Sequence edits in a minibinder against an archaeal isochorismatase-like protein

The target is an isochorismatase-like domain-containing protein from an uncultured archaeon.

Target sequence: MIDLGRNPVLVIIDVQKAWDGLFPGKWSSEDAVSNISKLLGKWRSEGWKVIHVRHDSRKPQSIIKEGKPGFAFKDEVKPIEGEAVITKHVNSAFIGTNLEEMLRNEGPSTVVICGLVTDHCVSTTARMSGNLGFNTVVPGDGCATYPKKTPQGREIDALTVHEVNLASINGEFANVVPVSDLL

Starting binder: QSEEDFTPAERDPTTPAGRRRKRRQFERDARRLRAIRALIADLFRRIEASGGAERRALSDRLDRVMRYAYQ

All structures and binding outcomes described here come from computational prediction, and none has been measured.

1. Y68A/Q71G is a poorer predicted binder than the starting design, our first incumbent. Near the binder's C-terminus, Y68 lies against target Q61, and the backbone of Q71 hydrogen-bonds to target S57. Alanine only grazes target S62, and glycine loses the hydrogen bond. A missing ring and a more flexible tail could each loosen this end of the interface.

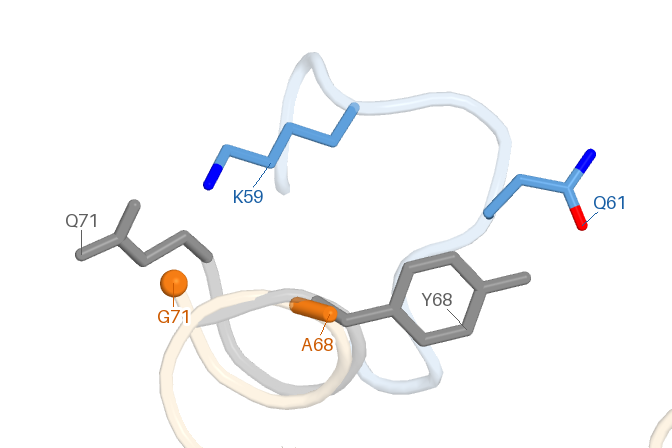
Y68A/Q71G near target K59 and Q61, with old side chains in gray, new ones in orange and target residues in blue. Throughout, dashed lines are the polar contacts of just the one model drawn; the text goes by what most predictions agree on, which may be fewer bonds.

2. With D29Q/R56K, computed binding goes down sharply. D29, on the binder's first helix, sits against target K68 and P69, whereas R56, on the second, has no consistent partner. The mutant cannot be placed reliably, so there are no new contacts to inspect. Losing a negative charge beside the target's lysine is a plausible cause, though the edits are not separated.

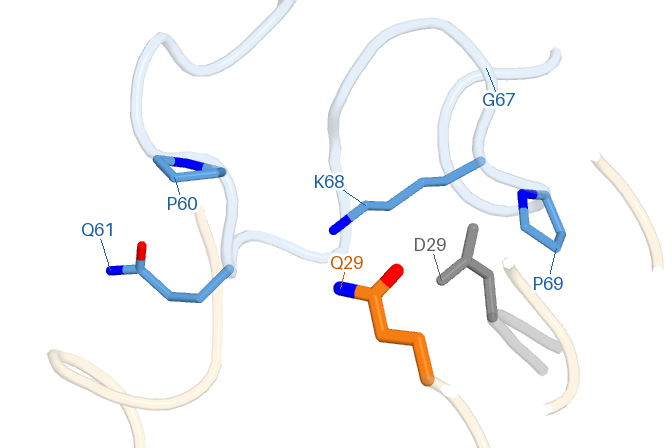
D29Q laid onto the earlier design's pose, near target Q61, K68 and P69.

3. D29V/M66V also makes the modelled interaction much weaker, again leaving the binding mode uncertain. Besides removing the same aspartate, it replaces a second-helix methionine that reaches target F23 and Y146. Valine is short, branched and less comfortable in a helix, so either site could suffer. Two large losses now involve D29, but each has a second edit alongside.

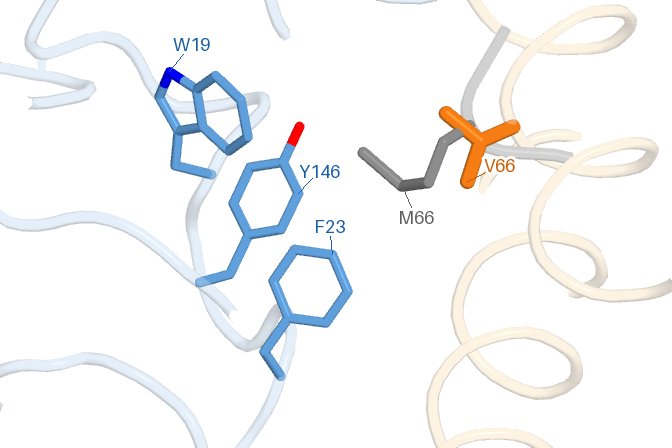
M66V laid onto the earlier design's pose, near target W19, F23 and Y146.

4. R55Y is predicted to diminish binding. The arginine, on the second helix, forms a salt bridge with target E155, which the uncharged tyrosine merely brushes. Elsewhere, binder Q71 gains contact with target K59, while binder F44 and E48 lose close contact with target P147 and K26, respectively. This single edit suggests that the exposed glutamate is better served by a positive partner.

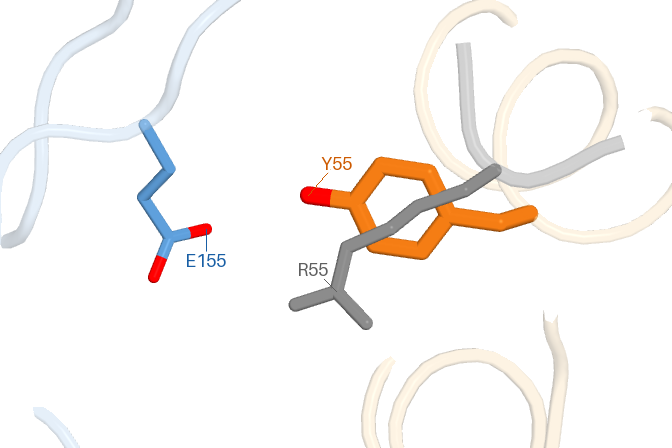
R55Y beside target E155.

5. Predicted binding is reduced for F26L/A30L. On the binder's first helix, F26 rests against target P69, and A30 just reaches the same proline. The mutant's placement is too uncertain to read. Aromatic rings stack well on proline, so leucine may be a poor substitute at 26, or the larger side chain at 30 may crowd the site.

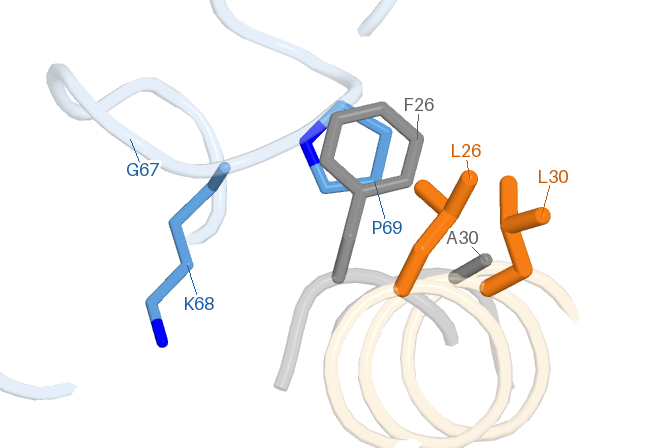
F26L/A30L near target G67, K68 and P69.

6. Y70T/Q71W gives a weaker modelled interaction. Y70, in the binder's tail, nestles among target A18, W19, L22 and I63 and hydrogen-bonds to the A18 backbone. Threonine is probably too short for either job, while tryptophan adds bulk where the binder's backbone meets target S57. No dependable model of the complex emerges to tell these effects apart.

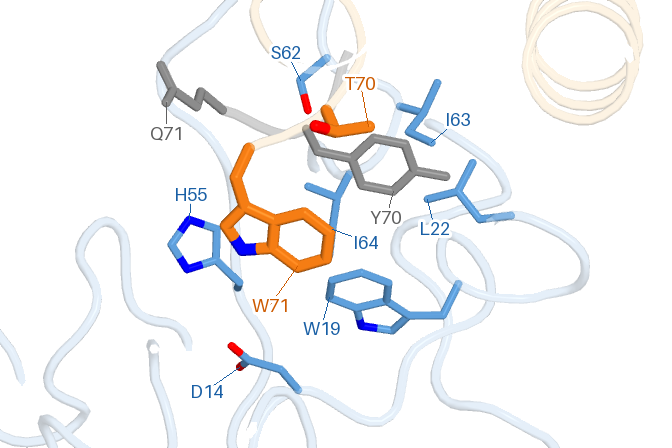
Y70T/Q71W near target W19, L22, S62, I63 and I64.

7. F44L/E48D is a better predicted binder and becomes the incumbent. Both edits shrink side chains late in the first helix. Leucine retains the contacts with target F23 and K26 but gives up P147, and aspartate keeps the salt bridge to K26. Binder L62 now meets target F23 as well. The smaller pair may let both helices settle around that phenylalanine, although neither edit can be credited alone.

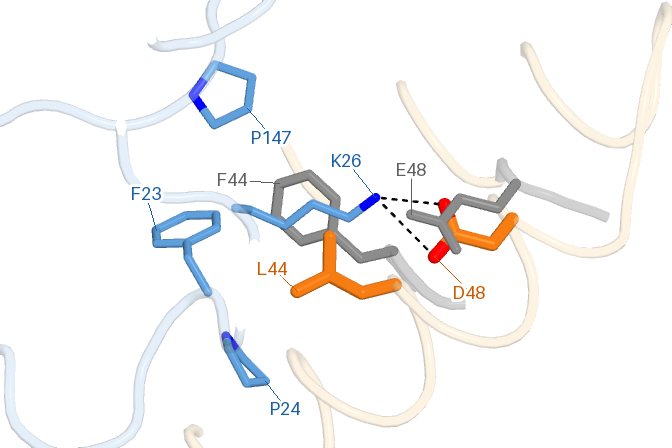
F44L/E48D near target F23, P24, K26 and P147.

8. Computed binding goes down with F26H. Histidine still lies against target P69, and the surroundings even look more favorable: binder D29 gains a salt bridge to target K68, and binder R32 no longer sits close to that like charge. The contacts therefore do not explain the loss. Perhaps the proline prefers a larger, less polar ring.

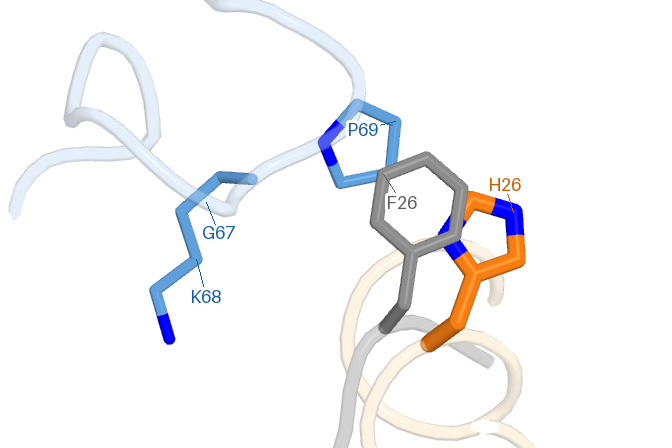
F26H near target G67, K68 and P69.

9. R37K/M66H is a much poorer predicted binder. In the first helix, lysine keeps the arginine's hydrogen bond to the backbone of target D20 but loses its contact with G21 and L22. Histidine still reaches target F23 and Y146, placing a polar ring in a greasy spot. Binder R55 also loses its salt bridge to target E155, and binder A69 its backbone hydrogen bond to target S62. The disturbance seems to spread well beyond the edited sites.

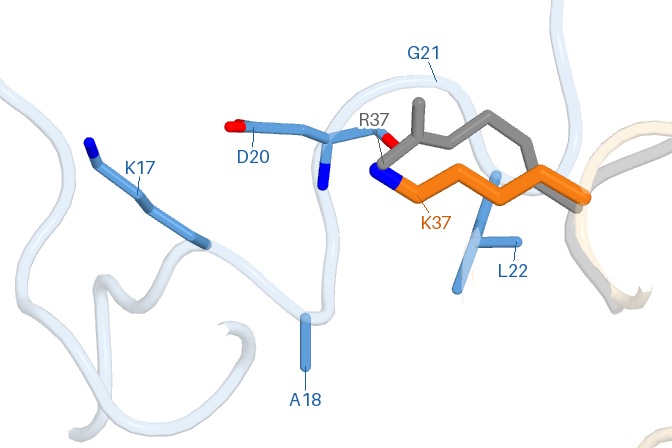
R37K near target D20, G21 and L22.

10. S59V/A69Y is predicted to boost binding, and both edits are carried forward. On the second helix, S59 hardly reaches target K149 and E155, whereas valine sits against both, presumably using the nonpolar stems of their side chains. At binder position 69, tyrosine preserves alanine's backbone hydrogen bonds to target S62 and I63. The valine offers the more evident explanation, but it is not tested alone.

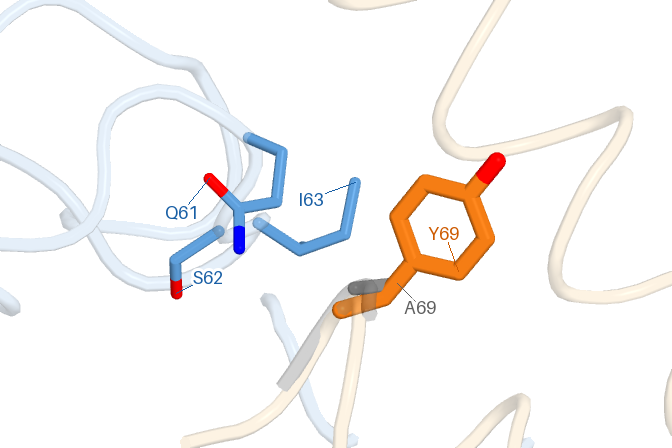
A69Y near target Q61, S62 and I63.

11. The modelled interaction gets stronger with L33M, which gives us a new incumbent. Leucine, on the first helix, contacts target I63, and the longer, more flexible methionine extends to P69 as well. Bridging these hydrophobic residues apparently outweighs the contacts that binder I40 and M66 lose with target L22.

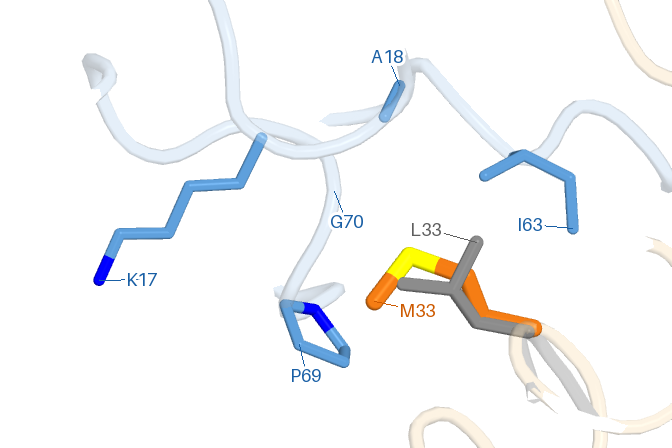
L33M near target A18, I63 and P69.

12. R67F is predicted to diminish binding. Neither side chain at this second-helix position does more than skim target K59. Binder I40 and M66 recover their contacts with target L22, but binder R56 loses a hydrogen bond to the backbone of target Q152. The local contacts explain little, though the new hydrophobic ring seems to find nothing to bury itself against.

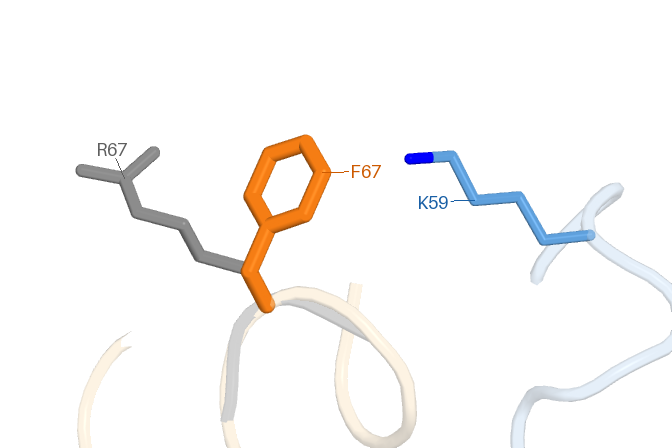
R67F beside target K59.

13. For I40H/Y70N, predicted binding is greatly reduced, and the binder has no trustworthy placement. In the incumbent, I40 on the first helix touches target F23, while Y70 fills the site formed by target A18, W19, L22, I63 and I64. Both edits put polar groups against largely nonpolar surface. As with threonine earlier, a small replacement for Y70 accompanies a loss, but again with a second edit present.

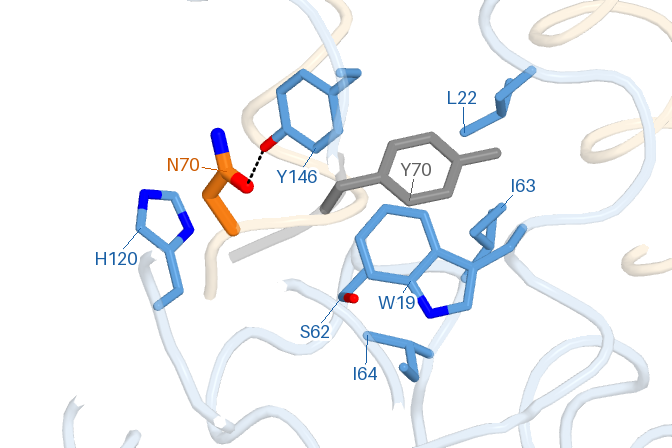
Y70N near target W19, L22, I63 and I64.

14. I36V/R56Y leaves predicted binding essentially unchanged, so the incumbent stays. Valine on the first helix makes firmer contact with target I63 than isoleucine did. Tyrosine on the second trades the arginine's hydrogen bond to the target Q152 backbone for contact with G153. Unless the effects cancel, both positions are tolerant, which makes D29Q the likelier cause of the loss in mutant 2.

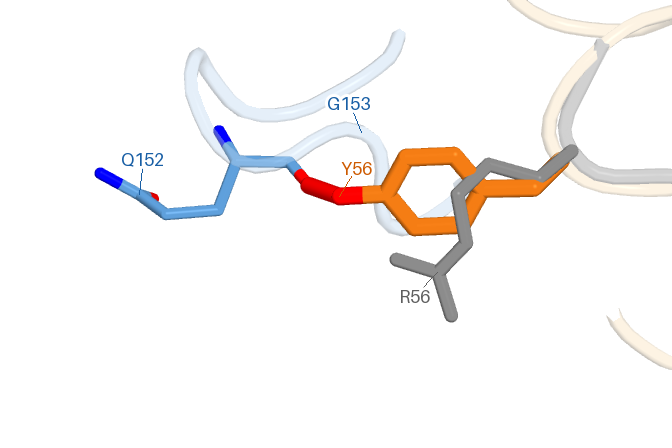
R56Y near target Q152 and G153.

15. With Y68F/Y69A, computed binding stays about level, and neither edit is kept. Phenylalanine still lies against target Q61, suggesting that the hydroxyl at binder position 68 is dispensable. Alanine gives up the tyrosine's packing against target I63 but retains the backbone hydrogen bonds, and binder I40 and M66 again reach target L22. That this reversion is tolerated points toward S59V as the main contributor in mutant 10.

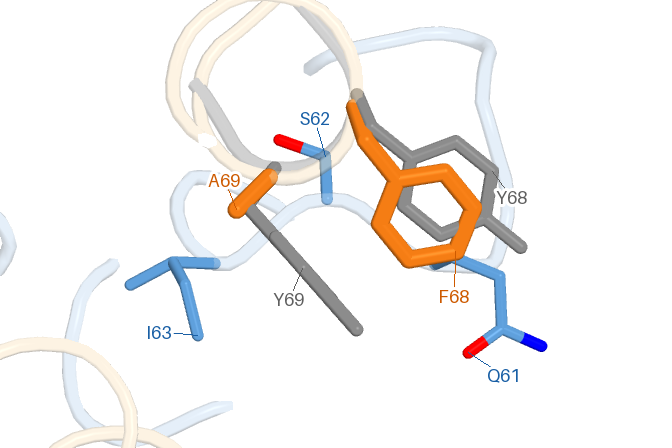
Y68F/Y69A near target Q61, S62 and I63.

16. L62F/D63V is a poorer predicted binder. On the second helix, phenylalanine extends leucine's contact with target F23 to Y146 and P147, while valine remains against target K149 without aspartate's complementary charge. Binder I36 and I40 gain contacts with target I63 and L22, respectively, but binder R55 loosens against target E155 and binder Y69 against I63. The bulkier ring may shift the helix, or the lost charge may outweigh the added packing.

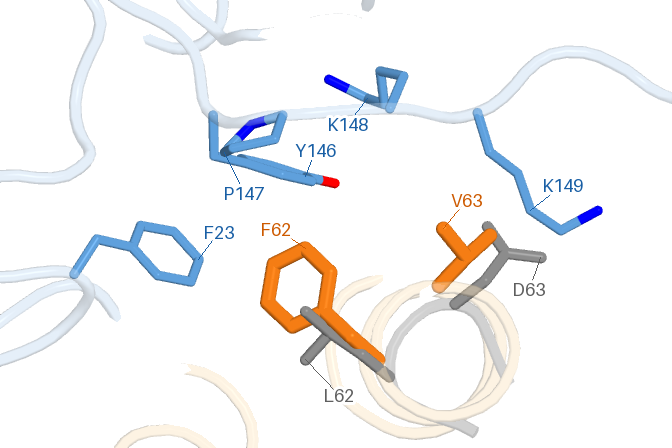
L62F/D63V near target F23, Y146, P147 and K149.

The best design overall is mutant 11, carrying L33M/F44L/E48D/S59V/A69Y. It is a far better predicted binder than the starting design, and its interface is modelled with confidence.

Final binder: QSEEDFTPAERDPTTPAGRRRKRRQFERDARRMRAIRALIADLLRRIDASGGAERRALVDRLDRVMRYYYQ

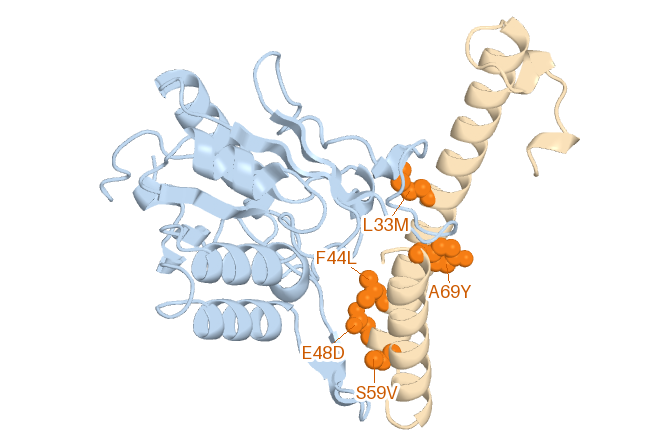
The final complex, with the target in pale blue, the binder in pale orange and side chains that differ from the start as orange spheres.

The predictions favor a binder that covers the target's hydrophobic patches with closely fitting side chains. Binder I40, L44, L62 and M66 surround target F23, and Y70 supplies both a large ring and a hydrogen bond beside target A18 and W19. Toward target P69, phenylalanine is preferred to histidine at binder position 26, and methionine to leucine at 33. A small nonpolar residue appears to suit position 59, and an aromatic ring position 68.

Around these patches, the models favor complementary charges: binder R55 opposite target E155 has the most direct support, with D29 near target K68, D48 at target K26, and D60 and D63 near target K149. Binder R37 hydrogen-bonds to the target D20 backbone, while position 69 seems to work mainly through its own backbone. The changes to avoid, judging mostly from paired edits, are shrinking Y70, putting polar residues at 40 or 66, and removing charges that face an opposite charge. Extra aromatic bulk helps little unless it fits, as the poorer predictions with phenylalanine at 62 or 67 suggest.